Biochemist: The target is a DUF1934 domain-containing protein from Planococcaceae, and the binder is a nanobody.

The target sequence is: MTEQAGIPIQLKIVSTFKHPGTKMTQEYHRATGTMHYRDEKRYLRFEEVTEEVTQTLVKFEGSGGFIRRRGVADMRLEFELGKQTKGHYKMHGHTMPLEVYTNRIIHSVGHDRIEYALFQDKQKMGDYTIDYYYTEGN

The starting nanobody is: QVQLVESGGGLVRTGGSLRLSCAASGSLSGLYIVKWYRQAPGLQREWIATIVSGGRPEYASSVEGRFTGSRENEETVYLYLNNLEPEDTAVYYCEVYDVMSDRGYWGQGTQVTVSS

Folding the sequences together gives this model.
């Protein structure tokens, strides 16, 4: 075994969506996955089953990181606290660039939160919060 | 939960026009991908159009130049069908995919019948 396996985790994922002119909504998901440490970087890797298997990798590094999701649509969002960064989504040959503005990042034991806004062509698409709650073990 | 209702189908003569609607029970504000499909009797369902937020619409070659999709407000997406031919007779469906929630929603379809 030349590559270290990650730490098994159980995840509760809480997504909060606030689109312009609409009520805030929340979604809750449970998943199993792994957590990896590499130098000053930390990764969460997990799968969710909705209509299809969606694979997610989250990276935390310093005051930033990324979320990469591969499923019905592929999505990548880059984060840097207090800055505008890049993102995109892709579905069936259509790649749409996004702009990401990160308002807040919180890291504590068993909990990571990212609060951010997304823009497309300078138009605000919404405000989002993603919470990852995790415990070690299967 | 978003529910979708297609409407605007009907009987029309060759060369005629129709406007199909795909109405959501809630707002479609945000990152949504709208696709239109149709299914003629005895055939497989056919993709015909993709309308994305802020992106250029894409059409199947069989309908390009005749059909136009648009998103005119936060609740409804339209598909304008022009210069209809008998071969366009089908049930037309919309699908709305919400990118951020990773969820797809389907309507029940609306019948389009083109007579000679």
């Amino acid at each position: 075994m030349t590559e270290q396996a990650g730490i098994p985790i159980q995840l509760k994922i809480v997504s909060t969506f606030k689109h312009p002119g609409t009520k805030m909504t929340q979604e809750y998901h449970r998943a199993t996955g792994t957590m990896h440490y590499r130098d000053e970087k930390r990764y969460l890797r997990f799968e969710e089953v909705t209509e299809e298997v969606t694979q997610t990798l989250v990276k935390f590094e310093g005051s930033g990181g990324f979320i990469r999701r591969r499923g019905v649509a592929d999505m990548r969002l880059e984060f840097e606290l207090g800055k505008q960064t890049k993102g995109h989504y892709k579905m069936h040959g259509h790649t749409m660039p996004l702009e990401v503005y990160t308002n807040r990042i919180i890291h504590s034991v068993g909990h990571d939160r990212i609060e951010y806004a997304l823009f497309q062509d300078k138009q605000k698409m919404g405000d989002y919060t993603i919470d990852y709650y995790y415990t070690e073990g299967n | 939960q978003v529910q979708l209702v297609e409407s605007g189908g009907g009987l029309v003569r060759t060369g005629g026009s129709l406007r199909l609607s795909c109405a959501a029970s809630g707002s479609l504000s945000g990152l949504y991908i709208v696709k239109w499909y149709r299914q003629a009797p005895g055939l497989q369902r056919e993709w015909i159009a993709t309308i994305v937020s802020g992106g250029r619409p894409e059409y199947a070659s069989s309908v390009e130049g005749r059909f136009t999709g648009s998103r005119e407000n936060e609740e409804t997406v339209y598909l304008y069908l022009n210069n209809l031919e008998p071969e366009d007779t089908a049930v037309y469906y919309c699908e709305v995919y919400d990118v951020m929630s990773d969820r797809g929603y389907w309507g029940q379809g609306t019948q389009v019948t083109v007579s000679s």

What is the site like?

Structural biologist: It is mostly strands, with adjoining loops. The target offers aromatic and nonpolar side chains, including Phe17, Tyr89, Met91 and Met96, alongside charged ones such as Glu27 and Arg69. Numbering is sequential along each chain, with no antibody scheme. All structures and binding outcomes here are computed predictions, not measurements.

Biochemist: The first trial is V99P/R103F, in CDR3. Is binding preserved?

Structural biologist: No, predicted binding is greatly reduced. Originally, binder Val99 rests against target Tyr89 and makes a backbone hydrogen bond to target Arg69, while binder Arg103 forms a salt bridge with target Glu27. The variant cannot be placed reliably, and this pair doesn't separate the two edits' effects.

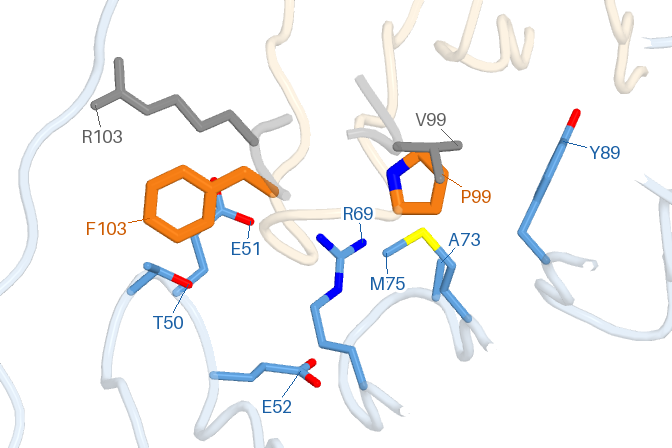
V99P/R103F laid onto the earlier pose, with old side chains gray, new ones orange and target residues, including Arg69 and Tyr89, blue. These views use one predicted model apiece and draw its polar contacts as dashes; only those that persist from model to model count as bonds in the text.

Biochemist: I'm tempted to drop R103Q from the panel. Would I miss a better binder?

Structural biologist: No, drop it; predicted binding declines sharply, and no dependable pose emerges. Neutral glutamine cannot replace the salt bridge to target Glu27, which suggests that this charge pair is an anchor.

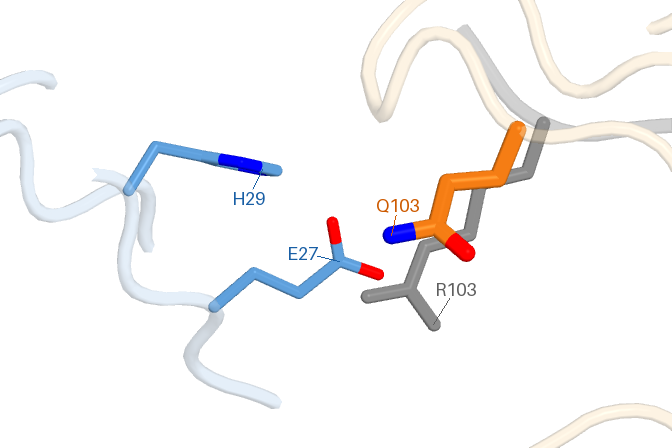
R103Q beside target Glu27 and His29.

Biochemist: Could S101V cost the binder some of its grip?

Structural biologist: Yes, the modelled grip loosens. Binder Ser101 in CDR3 touches target Phe17, and valine touches target Glu27 as well. A branched, nonpolar group may be a poor neighbour for that carboxylate, though contacts also shift in CDR1 and CDR2.

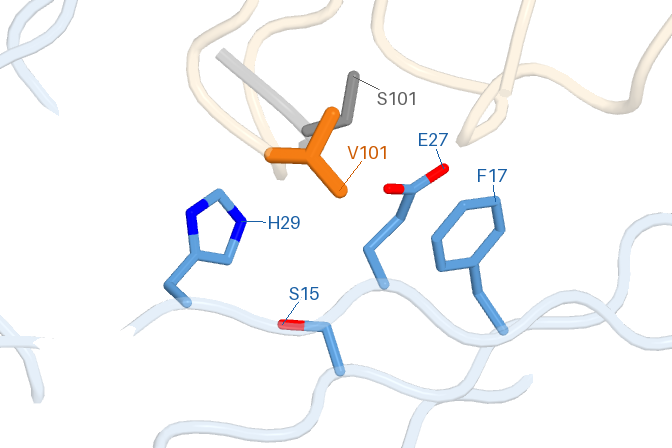
S101V beside target Phe17 and Glu27.

Biochemist: Is binding preserved in the M100F variant?

Structural biologist: No, it is predicted to fall steeply. Binder Met100 in CDR3 nestles among target Phe17, Tyr116, Leu118 and Tyr128, with a backbone hydrogen bond to target Arg69. Phenylalanine leaves the binding arrangement uncertain. I infer that this pocket suits a flexible chain better than a rigid ring.

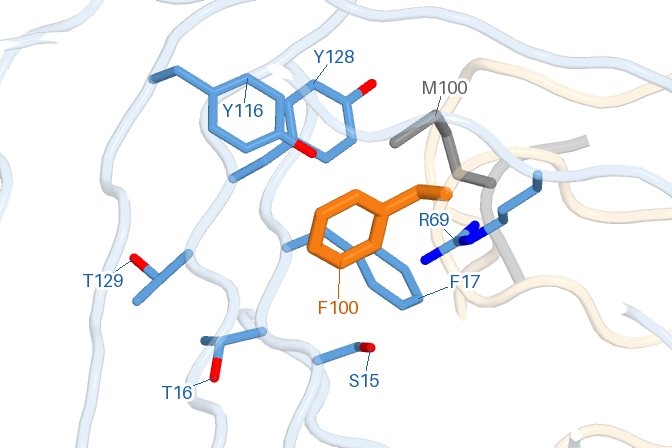
M100F among target Phe17, Tyr116 and Tyr128.

Biochemist: Would dropping V52F/G104R mean missing a better binder?

Structural biologist: Yes, keep it; it is predicted to bind better. In CDR2, binder Val52 touches target Met96, while phenylalanine also reaches target His94. In CDR3, binder Gly104 only grazes target Glu51, whereas arginine forms a salt bridge with target Glu52. Either the wider packing or the charge pair could help. Both edits carry forward into the best design so far.

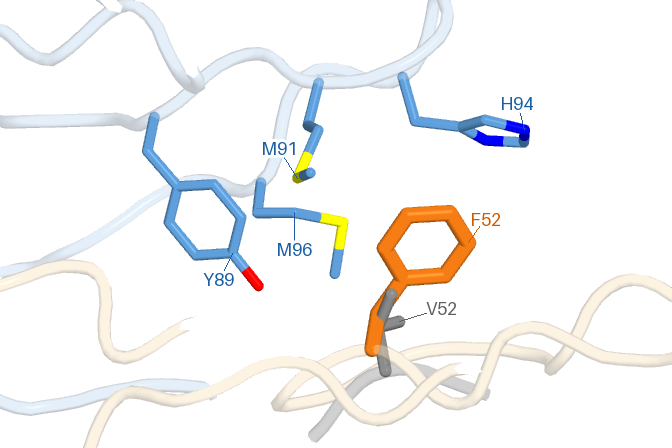
V52F beside target Met91, His94 and Met96.

Biochemist: Could F52S/S53L loosen that design's grip?

Structural biologist: Yes, the predicted grip loosens greatly. Serine at binder position 52 gives up the packing against target His94 and Met96. Binder Ser53 hydrogen-bonds to target Tyr89 and Gln120, and leucine trades those bonds for contact with target Met125. Both losses plausibly matter.

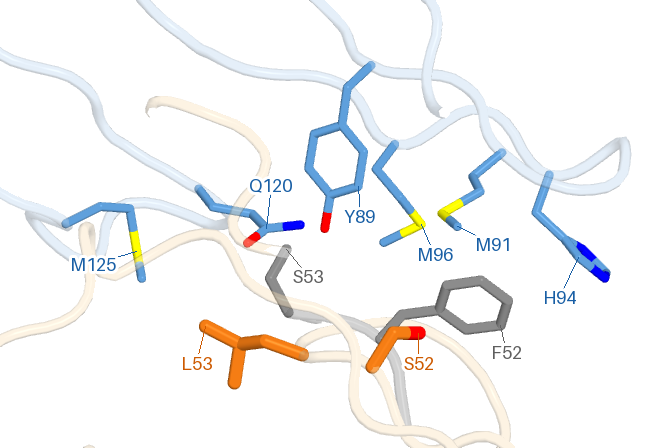
F52S/S53L near target Tyr89, His94, Met96, Gln120 and Met125.

Biochemist: Does L31Y/T50S preserve binding?

Structural biologist: No, computed binding is much weaker, with no trustworthy pose. Binder Leu31 in CDR1 lies against target Tyr89, Leu98 and Met125, while binder Thr50 in CDR2 just brushes target His92. I suspect tyrosine crowds the leucine's nonpolar patch, but neither edit is isolated.

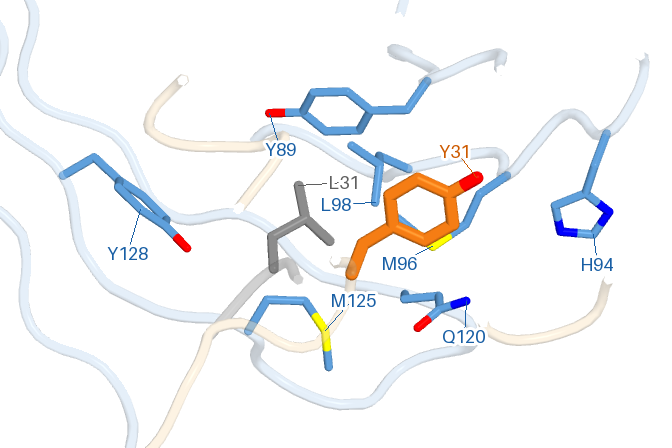
L31Y among target Tyr89, Leu98 and Met125.

Biochemist: Would I miss a better binder by leaving out E58D?

Structural biologist: Yes, keep it; predicted binding improves, making this the best design so far. At this CDR2 position, both glutamate and aspartate touch and hydrogen-bond to target His94, so the local contacts don't explain the gain. The shorter chain may let the loop settle differently, since binder Ser53 gains a backbone hydrogen bond to target Gln120.

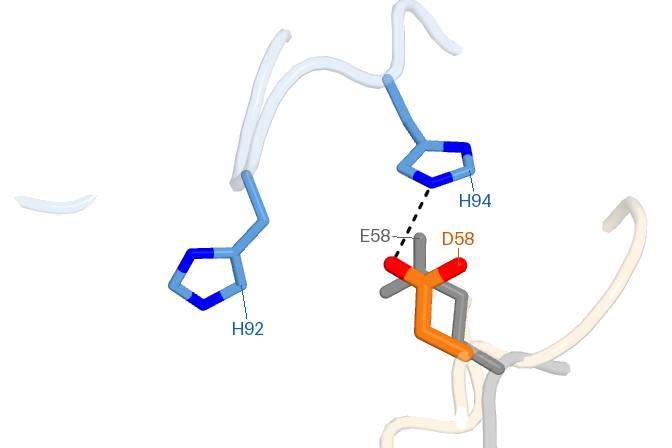
E58D beside target His92 and His94.

Biochemist: Might S53Q/D58E cost some grip?

Structural biologist: Yes, the modelled grip loosens a great deal. Glutamine at binder position 53 keeps the backbone bond to target Gln120 and touches target Met125, but loses serine's other hydrogen bonds, to target Tyr89 and Gln120. D58E retains contact with target His94 but reverses a favorable edit, so both changes may contribute.

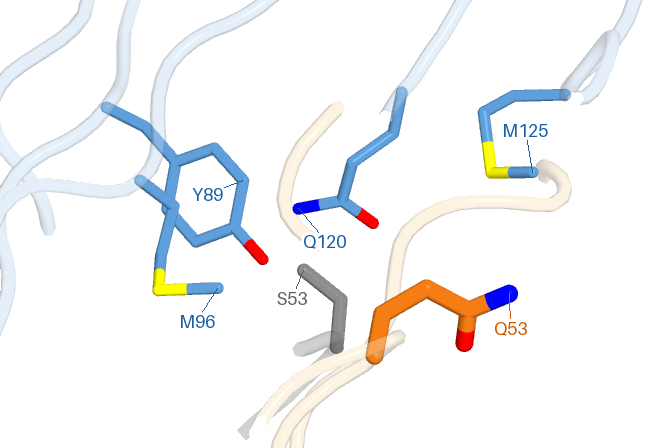
S53Q near target Tyr89, Gln120 and Met125.

Biochemist: Is binding preserved with S101R?

Structural biologist: Preserved and improved, by prediction. Arginine keeps serine's contact with target Phe17, and adds a hydrogen bond to target Thr25 and a salt bridge with target Glu27. Valine also reaches that glutamate, so the benefit probably comes from matching its charge and the polar surroundings. S101R joins the best design so far.

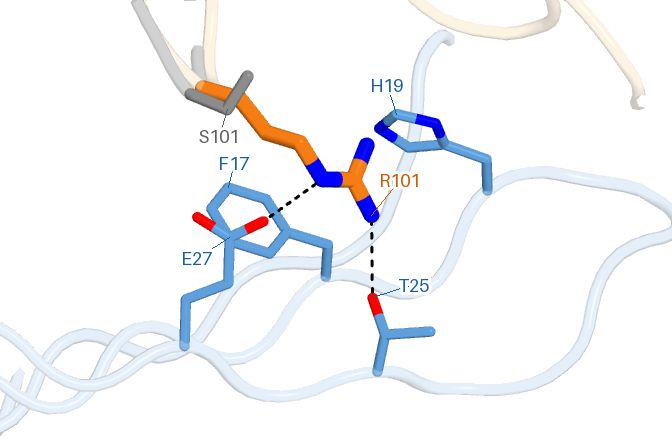
S101R beside target Phe17, Thr25 and Glu27.

Biochemist: Suppose I drop G54S. Do I lose a better binder?

Structural biologist: No, drop it; expected binding declines. Binder Gly54 in CDR2 only skims target Met96 and Gln120, and serine adds just a glancing contact with target Asp121. That explains little, though the loop may need glycine's backbone freedom.

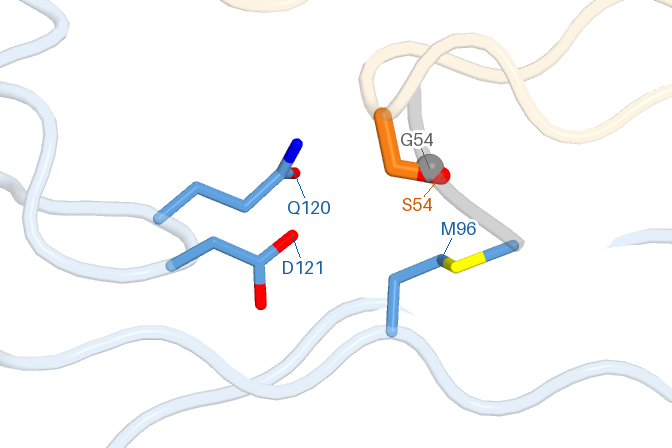
G54S near target Met96, Gln120 and Asp121.

Biochemist: Could R56K weaken the grip?

Structural biologist: No, the predicted grip stays about as before. Neither side chain at this CDR2 position makes lasting contact with the target, which may explain the tolerance. The best design so far retains Arg56.

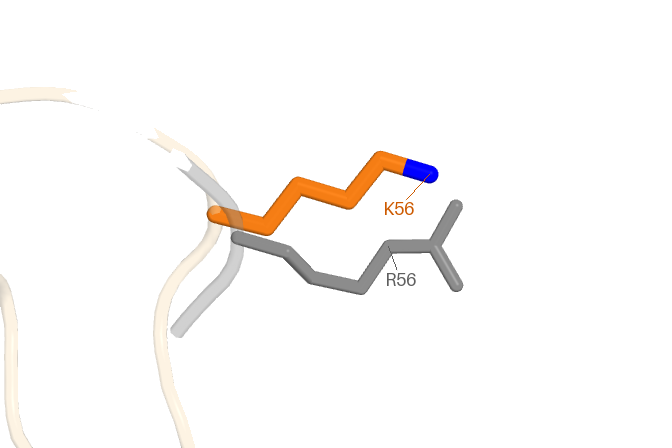
R56K, with no target residue close enough to be drawn.

Biochemist: Is binding preserved in the F52V variant?

Structural biologist: No, predicted binding is reduced. Binder Phe52 now spans target Met91, His94 and Met96, and valine reaches only the last. Neighbouring binder Ser53 also loses hydrogen bonds to target Tyr89 and Gln120. This lone reversal supports a contribution from phenylalanine itself, so it stays.

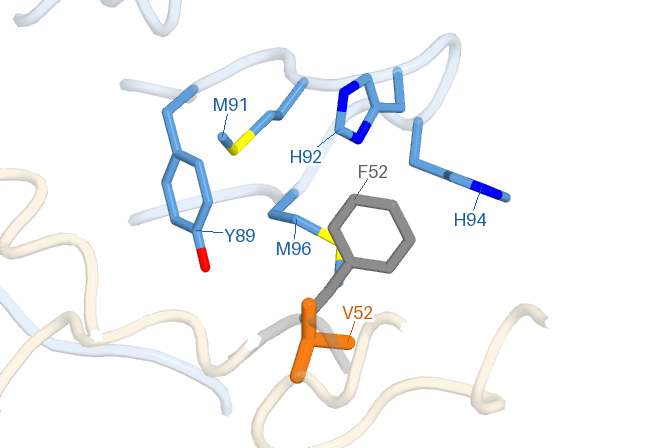
F52V beside target Met91, His94 and Met96.

Biochemist: I'm tempted to leave out K35L. Would I miss an improvement?

Structural biologist: No, it is predicted to bind about the same. Binder Lys35 in CDR1 touches target Met91 and His92, hydrogen-bonding to the latter. Leucine keeps only the methionine contact, while binder Tyr97 gains a hydrogen bond to the backbone of target Ala73. The lysine's bond seems dispensable or compensated, and the edit isn't carried forward.

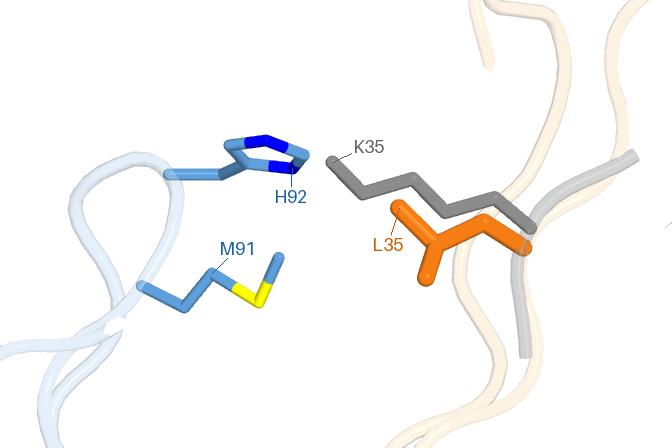
K35L beside target Met91 and His92.

Biochemist: Could F52Y cost the binder some grip?

Structural biologist: Yes, the computed grip loosens. Tyrosine keeps phenylalanine's contacts with target His94 and Met96 but loses target Met91, and binder Ser53 loses its backbone bond to target Gln120. The added hydroxyl may shift the ring on this methionine-rich surface.

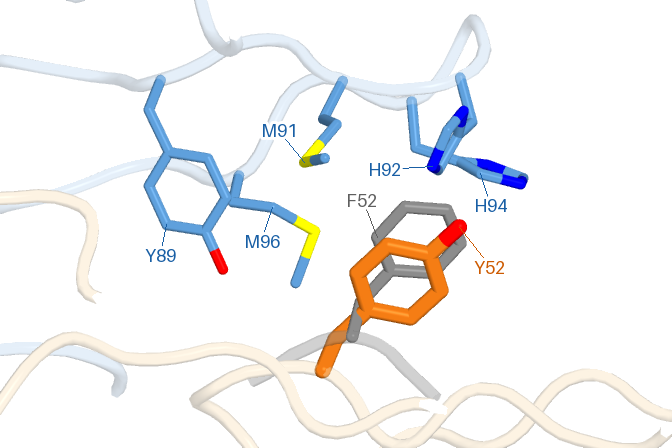
F52Y beside target Met91, His94 and Met96.

Biochemist: Which design is best overall?

Structural biologist: The one carrying V52F/E58D/S101R/G104R. It is predicted to bind far better than the start, and its interface is modelled with confidence.

Its sequence is: QVQLVESGGGLVRTGGSLRLSCAASGSLSGLYIVKWYRQAPGLQREWIATIFSGGRPDYASSVEGRFTGSRENEETVYLYLNNLEPEDTAVYYCEVYDVMRDRRYWGQGTQVTVSS

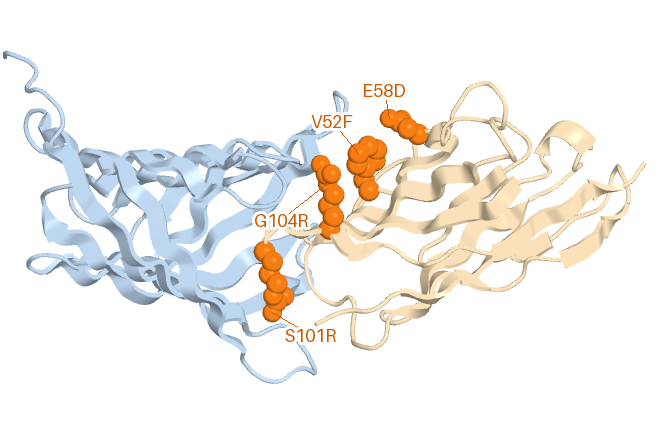
The final complex, with the target pale blue, the binder pale orange and the side chains of V52F/E58D/S101R/G104R as orange spheres.

Biochemist: So what does this target want from a binder?

Structural biologist: In the binder's CDR3, the predictions favor flexible Met100 in the aromatic-lined pocket, with Arg101 and Arg103 facing target Glu27. Binder Arg104 pairs with target Glu52, though its separate contribution is unknown. Binder Tyr97, Val99 and Asp102 gather around target Arg69.

In CDR2, they favor binder Phe52 across target Met91, His94 and Met96, the short acid Asp58 on the binder beside that histidine, and glycine at binder position 54. Small, polar Ser53 and CDR1's nonpolar Leu31 also look worth keeping in the binder, although that evidence comes from paired edits. Binder positions 35 and 56 tolerate the substitutions tried.

As for what to avoid in the binder, the predictions argue most clearly against removing the charge at 103 or placing phenylalanine at 100. They also disfavor valine at 101, serine at 54, and a smaller or hydroxyl-bearing side chain at 52.